# An antibody Fv against a Pseudoalteromonas acyl carrier protein

The binder covered a largely helical surface of an acyl carrier protein from Pseudoalteromonas, where methionines, leucines and aromatic rings lay beside acidic side chains. All structures and binding effects described here were computed predictions, not measurements.

Target: MSVDRGNLTMLFVDTLKINDADLNKSFSESGGNSVLAMKFILRAKKESGLEIPMEWLFNNKPISQLIDDIHDLSL

Starting Fv: VH: EVQLVESGGGLVQPGGSLRLSCAASGFNFDYFSMNWVRQAPGKGLEWVGFIGSERNGGTTEYSTSVKGRFTISRDNSKNTLYLQMNSLRAEDTAVYYCARVGLAFAFDFWGQGTLVTVSS VL: DIQMTQSPSSLSASVGDRVTITCRASSSVDFLHWYQQKPGKAPKLLIYDVSNLESGVPSRFSGSGSGTDYTLTISSLQPEDFATYYCQQFYGNTYTFGQGTKLEIK

The two are predicted to dock like this:
């Protein structure tokens, strides 16, 4: 998987089973929990080699900001 | 590969101070929460405290046994975690480990430890 | 504030035995993990969040439990499994380890 913002968006959408229109919500507000967070992190590592911190998925930032933060990790 | 290397341990008198370092490599140190854990000789593991990443506000939490005496800090430019220990007591004698927070907030990587001995 | 009590504190077992170690929390926790520690070495993560094996951990290790009662099982004990085992909880932004269970060769 490429680490561009579009692919990161799809990873969140696939993991959370949501429509991609509401990236202003946090991971938790979008129905995320510890199981889904671990799925997301493990998929990102497998598909792109990224090591995403567990705490980021529970920091109440909007998913749009999380995508920016994760994209910065890939640089 | 992830590596964590503690240093700065030694012999100190009760009431003294000591600063421990944990040098990190092989991961984006500045993005991860880090912990200190100690183990008195022949005893079990005891959590000391953590420091969060800067992106998560850099918050700290401490066990009640060390709160007010120990301070955790980090220097992201040096990839180094610190433990400042003040007002040391005999019961602070232990091997001190640093550890990285991974999935489910577990400690997925640990250093080898550094020994602190508090004795007259 | 949460206390973690492991049982037994020590046990002796033979290679090939099935071994069960328990961990009881004084109240419900958010996360429960298991670590292995060999003499003179740092602890090693075995299982995170009750039942998930850390990468590289053999499948003979398993974890289960809920609420306040948790179990680590080794289905067929191997010589390299003789070590001390710790459970660890996370709740309210603080951690507590159990007192440890020392597993010795019989």
């Amino acid at each position: 998987m490429s680490v561009d913002r579009g692919n990161l968006t799809m990873l969140f959408v696939d993991t959370l089973k949501i429509n991609d229109a509401d990236l202003n919500k946090s991971f938790s507000e979008s129905g995320g929990n510890s199981v889904l967070a671990m799925k997301f992190i493990l998929r990102a590592k497998k598909e792109s080699g990224l090591e995403i911190p567990m705490e980021w998925l529970f920091n109440n930032k909007p998913i749009s900001q999380l995508i920016d933060d994760i994209h910065d990790l890939s640089l | 590969e992830v590596q964590l290397v503690e240093s700065g341990g030694g012999l100190v008198q009760p009431g003294g101070s000591l600063r421990l370092s944990c040098a990190a490599s092989g991961f984006n140190f500045d993005y991860f929460s880090m912990n200190w854990v100690r183990q008195a000789p022949g005893k079990g593991l005891e959590w000391v405290g953590f420091i969060g990443s800067e992106r998560n506000g850099g918050t700290t939490e401490y066990s009640t046994s060390v709160k007010g005496r120990f301070t955790i800090s980090r220097d992201n430019s040096k990839n180094t975690l610190y433990l400042q220990m003040n007002s040391l007591r005999a019961e602070d004698t232990a091997v001190y480990y640093c550890a990285r927070v991974g999935l489910a907030f577990a400690f997925d990587f640990w250093g080898q430890g550094t020994l602190v001995t508090v004795s007259s | 504030d949460i206390q973690m009590t492991q049982s037994p504190s020590s046990l002796s077992a033979s290679v090939g035995d099935r071994v069960t170690i328990t961990c009881r929390a004084s109240s419900s926790v958010d996360f429960l993990h298991w670590y292995q520690q060999k003499p003179g070495k740092a602890p090693k993560l075995l299982i995170y969040d009750v039942s998930n094996l850390e990468s590289g951990v053999p499948s003979r290790f398993s974890g289960s439990g809920s609420g306040t009662d948790y179990t680590l099982t080794i289905s067929s004990l191997q010589p390299e499994d003789f070590a001390t085992y710790y459970c660890q909880q996370f709740y309210g932004n603080t951690y507590t380890f159990g007192q440890g269970t020392k597993l010795e060769i019989k």

Numbering is sequential along each chain, not an antibody scheme. Binder residues are marked VH or VL; unmarked residues are the target's.

## The Trp56 and Met38 patches

The first variant had lysine in place of VH Arg55, tyrosine in place of VH Leu103, tryptophan in place of VL Tyr48 and methionine in place of VL Asp49. It was likely very detrimental to binding relative to the starting design, which was kept. VH Arg55 had lain against Trp56 and paired with Asp69, while the other three had touched Met38. No reliable pose emerged to show which mutation mattered.

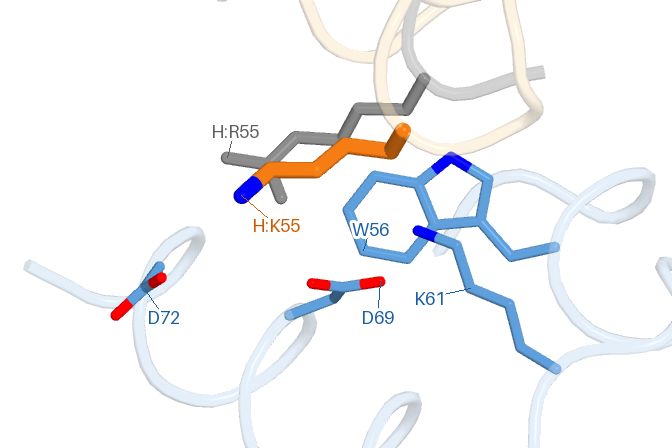
Lysine in place of VH Arg55 near Trp56, Lys61 and Asp69, with old side chains gray, new ones orange and target residues blue. The close-ups each come from a single predicted structure, whose polar contacts are dashed; the text counts only contacts that most of the models share.

## CDR-H1 and its neighbours

With arginine in place of VH Asn28 and tryptophan in place of VH Phe32, predicted binding was stronger, and both mutations were carried forward. The arginine kept the contact with Leu73 and added hydrogen bonds to the backbone of Leu73 and Leu75. The larger ring still covered Glu51 and Pro53 and also reached Ile52. Either could have supplied the gain.

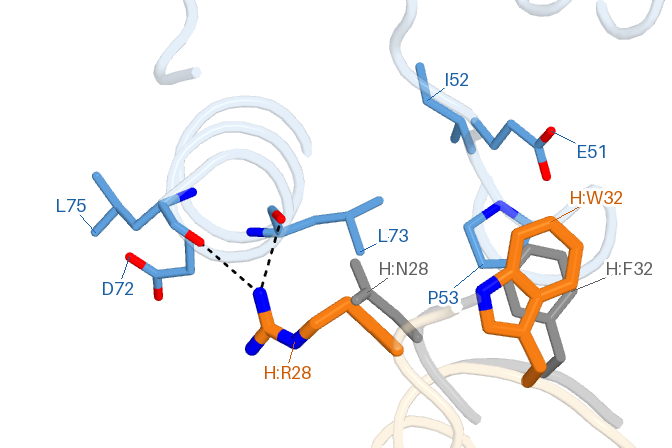
Arginine in place of VH Asn28 and tryptophan in place of VH Phe32, with Glu51, Pro53 and Leu73.

For tryptophan in place of VH Ser33 with lysine in place of VH Arg100, modelled affinity fell sharply below the best design so far. The serine had hydrogen-bonded to Glu55, and the arginine had formed a salt bridge with Glu51. The variant could not be placed confidently, so crowding by the ring and the shorter reach of lysine remained only possibilities.

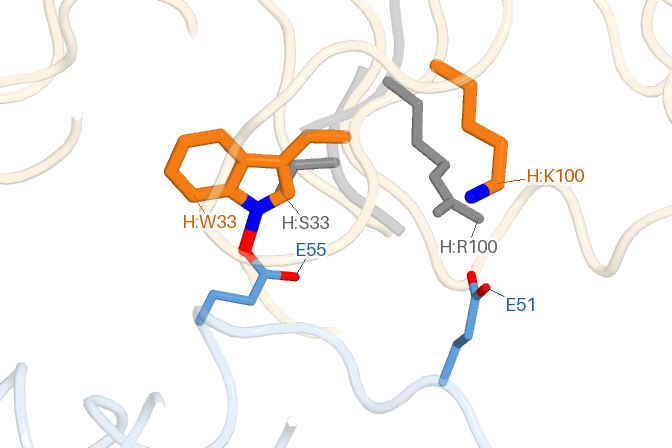
Tryptophan in place of VH Ser33 and lysine in place of VH Arg100, with Glu51 and Glu55.

Next came lysine in place of VH Tyr31, tyrosine in place of VH Arg55, glycine in place of VH Ala104 and leucine in place of VL Phe31. Together they likely favored complex formation, and all were adopted. VH Tyr55 traded salt bridges with Asp69 and Asp72 for a hydrogen bond to Asp69 and broader packing across Trp56, Lys61, Leu66 and Asp69. VH Lys31 still touched Trp56 and Leu73, and its backbone bonded to Trp56. The glycine, like the alanine, only grazed Met38 and Met54, and the leucine made less contact with Ser34. No single mutation could be credited.

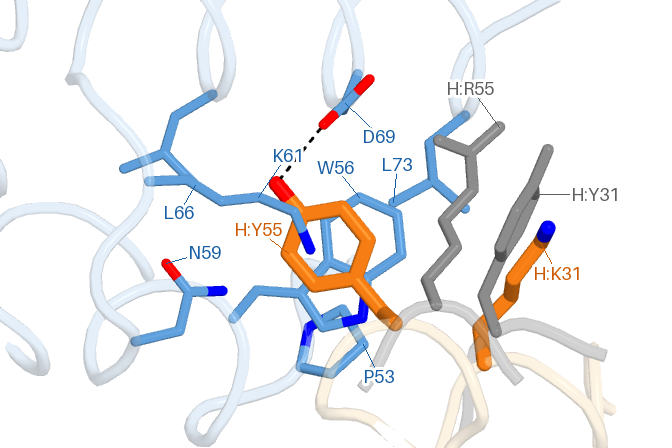
Tyrosine in place of VH Arg55 and lysine in place of VH Tyr31, with Trp56, Leu66, Asp69 and Leu73.

Restoring phenylalanine in place of VH Trp32 was a probable large impairment, so tryptophan stayed. The smaller ring held Pro53 but lost Glu51 and Ile52. Elsewhere, VH Asn56 lost its hydrogen bonds to Glu55 and Asn59, although VH Tyr55 picked up Asn59. The broad indole therefore appeared to matter in itself.

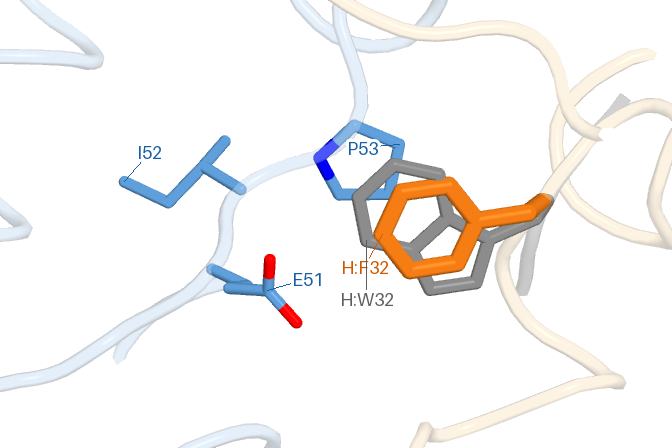
Phenylalanine in place of VH Trp32, with Glu51, Ile52 and Pro53.

Arginine in place of VH Ser33 boosted predicted binding and joined the best design so far. The serine's hydrogen bond to Glu55 became a salt bridge with added packing, suggesting that this glutamate suited a long, positively charged partner.

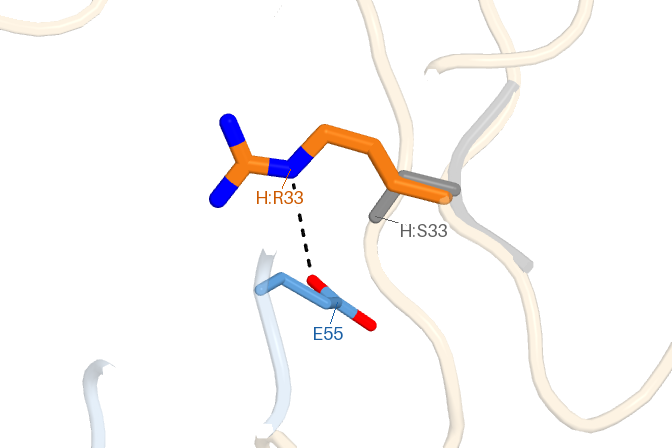
Arginine in place of VH Ser33, with Glu55.

Serine in place of VH Lys31 was likely neutral for binding, and lysine was retained. Contact with Leu73 disappeared, but the packing and backbone hydrogen bond to Trp56 survived. A main-chain bond needs no particular side chain, which may explain the tolerance.

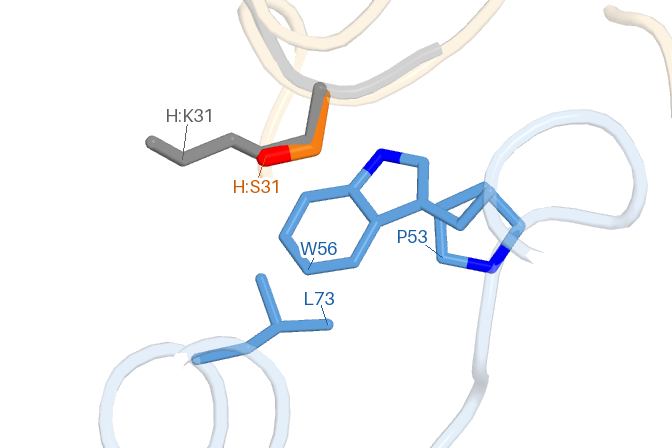
Serine in place of VH Lys31, with Pro53, Trp56 and Leu73.

With asparagine in place of VH Arg33, computed binding was far weaker, and arginine remained. The neutral amide still touched Glu55 and made a backbone hydrogen bond, but the salt bridge was gone. VH Ser53 and VH Asn56 also lost their hydrogen bonds to Glu55, so the wider polar network seemed to suffer.

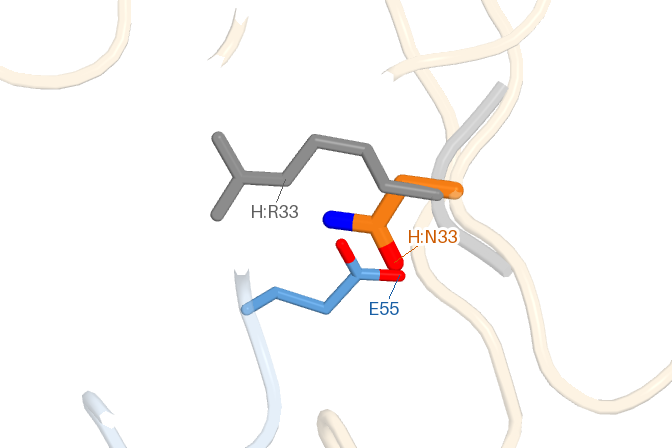
Asparagine in place of VH Arg33, with Glu55.

## CDR-H2 and the surface from Met54 to Asp69

Another variant combined phenylalanine in place of VH Trp32, serine in place of VH Gly52, arginine in place of VH Tyr55 and alanine in place of VH Gly104. Predicted affinity declined steeply, and none was kept. Phenylalanine again lost Glu51, while arginine regained the Asp69 salt bridge but left Leu66 and brought positive charge near Lys61. The small residues remained marginal contacts. The phenylalanine, already costly alone, might have accounted for the drop.

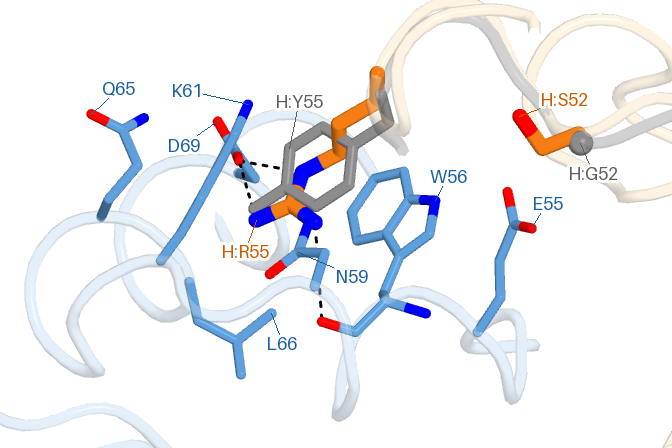
Arginine in place of VH Tyr55 and serine in place of VH Gly52, with Glu55, Trp56, Lys61 and Asp69.

Serine in place of VH Gly52 with phenylalanine in place of VH Asn56 likely left complex formation about unchanged, and the pair was not adopted. The serine hardly reached Glu55. The ring replaced hydrogen bonds to Glu55 and Asn59 with packing on both and on Phe58, perhaps an even exchange.

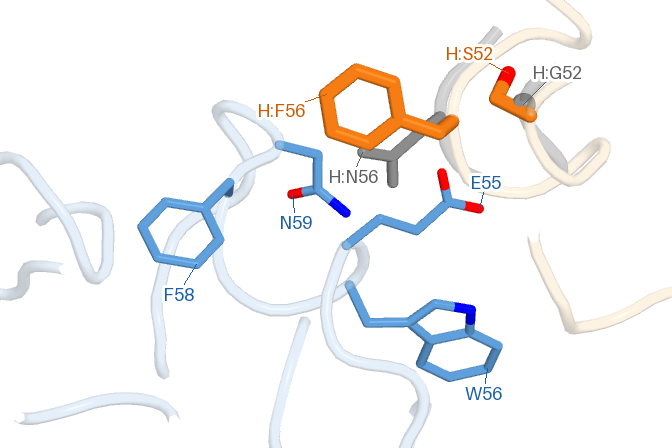
Phenylalanine in place of VH Asn56 and serine in place of VH Gly52, with Glu55, Phe58 and Asn59.

Valine in place of VH Phe105 with isoleucine in place of VL Tyr48 was a probable major setback. The phenylalanine had rested on Met54, Glu55 and Phe58, and the tyrosine on Met38. Their smaller, branched replacements only brushed Met54 and Met38 respectively, presumably leaving nonpolar surface uncovered. Both rings stayed.

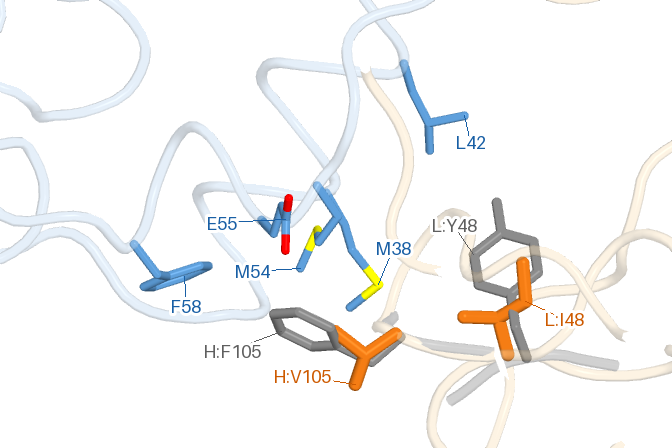
Valine in place of VH Phe105 and isoleucine in place of VL Tyr48, with Met38, Met54 and Phe58.

Aspartate in place of VH Ser53, arginine in place of VH Tyr55, asparagine in place of VL Asp30 and glutamate in place of VL Asp49 together reduced modelled binding greatly and were dropped. The aspartate set a negative charge beside Glu55, where serine had offered a hydroxyl, and the arginine again approached Lys61. These repulsions may have outweighed new hydrogen bonds from VH Asp53 to Trp56 and from VL Glu49 to Ser34. VL position 30 made no steady contact either way.

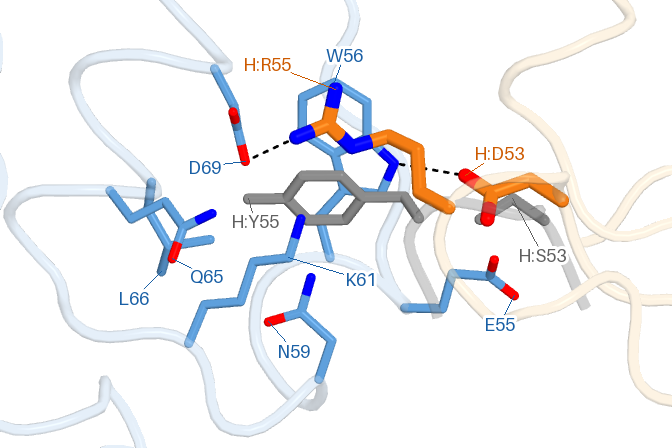
Arginine in place of VH Tyr55 and aspartate in place of VH Ser53, with Glu55, Trp56, Lys61 and Asp69.

## The Met38 helix and the stretch from Glu51 to Phe58

Isoleucine in place of VH Leu103 with tyrosine in place of VH Gly104 was likely highly detrimental compared with the best design so far, which stood. Isoleucine kept Met38 and Leu42 but missed Ile41. Tyrosine added packing on Ser34 and Met38, while VL Asp49 lost Met38, hinting that the ring displaced a neighbour.

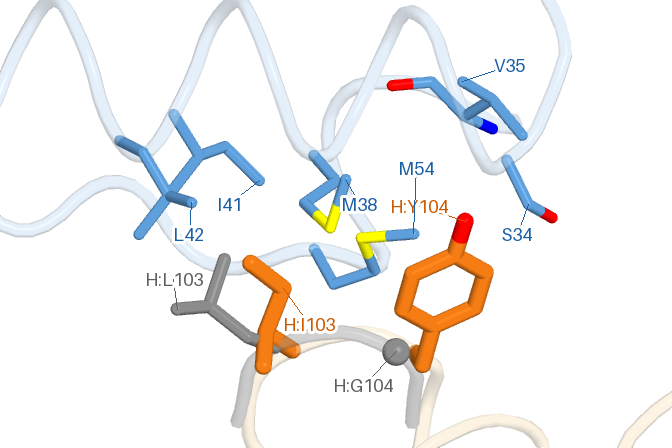
Isoleucine in place of VH Leu103 and tyrosine in place of VH Gly104, with Ser34, Met38, Ile41 and Leu42.

Predicted binding was also far lower for isoleucine in place of VH Leu103 with lysine in place of VH Gly104, and neither was kept. No dependable pose was found. A charge beside Met38 and Met54 could have been unfavorable, but the isoleucine shared with the previous variant was equally suspect.

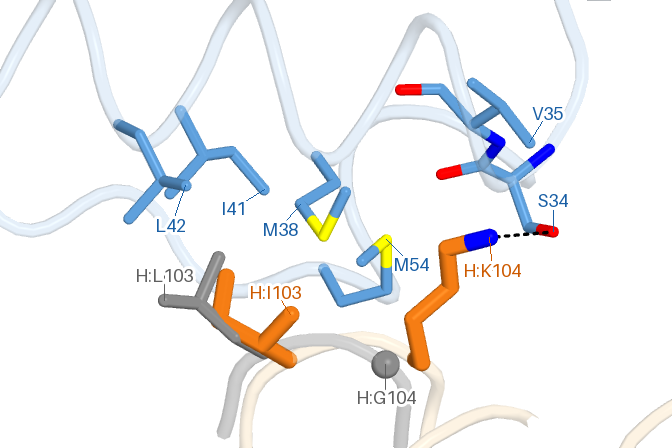
Isoleucine in place of VH Leu103 and lysine in place of VH Gly104, with Met38, Ile41, Leu42 and Met54.

For arginine in place of VH Ser53, expected affinity plunged, and serine stayed. Its backbone and hydroxyl had both bonded to Glu55, whereas the variant had no trustworthy pose. Although its charge complemented the glutamate, arginine may have been too large here.

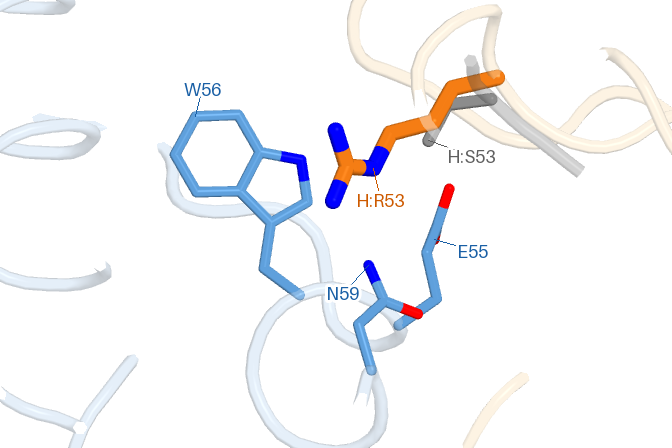
Arginine in place of VH Ser53, with Glu55, Trp56 and Asn59.

Alanine in place of VH Trp32 with leucine in place of VH Gly104 likely disfavored complex formation strongly and was set aside. The pair removed the ring covering Glu51 and Pro53 and added bulk near Met38 and Met54. The resulting pose was too uncertain to separate these effects.

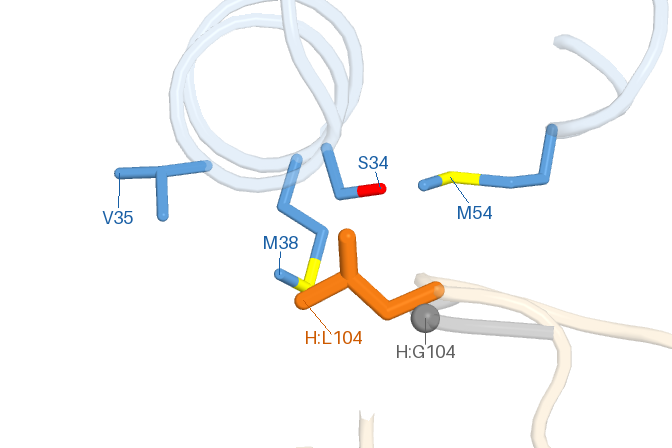
Leucine in place of VH Gly104, laid onto the earlier design's pose, with Ser34, Met38 and Met54.

Tyrosine in place of VH Trp32 with histidine in place of VH Phe105 was a probable severe impairment and was not retained. Tyrosine reached only Pro53, as phenylalanine had. The more polar histidine held Met54 and Phe58 but lost Glu55, and the salt bridge between VH Arg100 and Glu51 also disappeared.

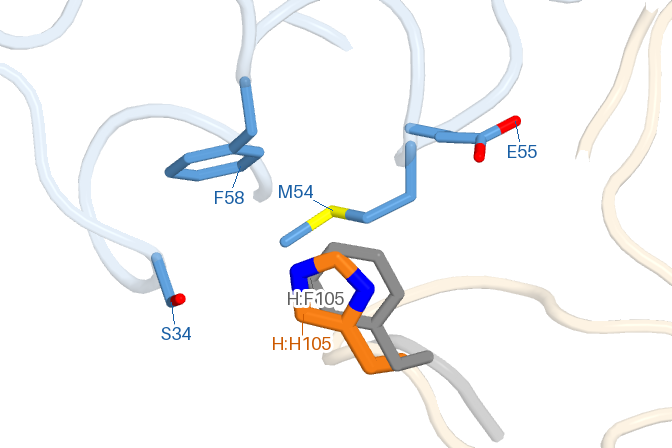
Histidine in place of VH Phe105, with Met54, Glu55 and Phe58.

## The whole interface

The best design overall carried VH Arg28, VH Lys31, VH Trp32, VH Arg33, VH Tyr55, VH Gly104 and VL Leu31. It had a confidently modelled interface and was predicted to bind far better than the starting Fv.

Final Fv: VH: EVQLVESGGGLVQPGGSLRLSCAASGFRFDKWRMNWVRQAPGKGLEWVGFIGSEYNGGTTEYSTSVKGRFTISRDNSKNTLYLQMNSLRAEDTAVYYCARVGLGFAFDFWGQGTLVTVSS VL: DIQMTQSPSSLSASVGDRVTITCRASSSVDLLHWYQQKPGKAPKLLIYDVSNLESGVPSRFSGSGSGTDYTLTISSLQPEDFATYYCQQFYGNTYTFGQGTKLEIK

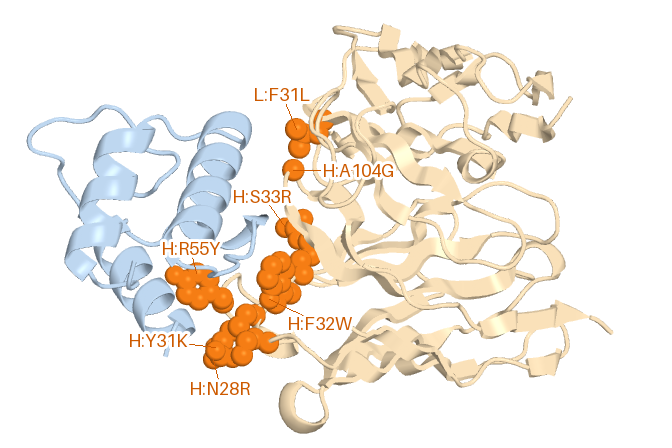
The final complex, with the target pale blue, the binder pale orange and side chains that differ from the start as orange spheres.

## What the target wants

The predictions most clearly favored tryptophan at VH 32, over Glu51 and Pro53, and arginine at VH 33 with a small hydroxyl side chain at VH 53, both engaging Glu55. Single mutations supported each of these.

On evidence from combined mutations, they also favored arginine at VH 28 near Leu73, arginine at VH 100 opposite Glu51, and tyrosine at VH 55 across Trp56, Leu66 and Asp69. The nonpolar surface around Met38, Met54 and Phe58 appeared to suit leucine at VH 103, glycine at VH 104, phenylalanine at VH 105 and tyrosine at VL 48. VH 31, 52 and 56 seemed more permissive.

The predictions argued against smaller rings at VH 32, loss of charge at VH 33 and bulk at VH 53. More tentatively, they discouraged large side chains at VH 104, negative charge beside Glu55 and positive charge beside Lys61.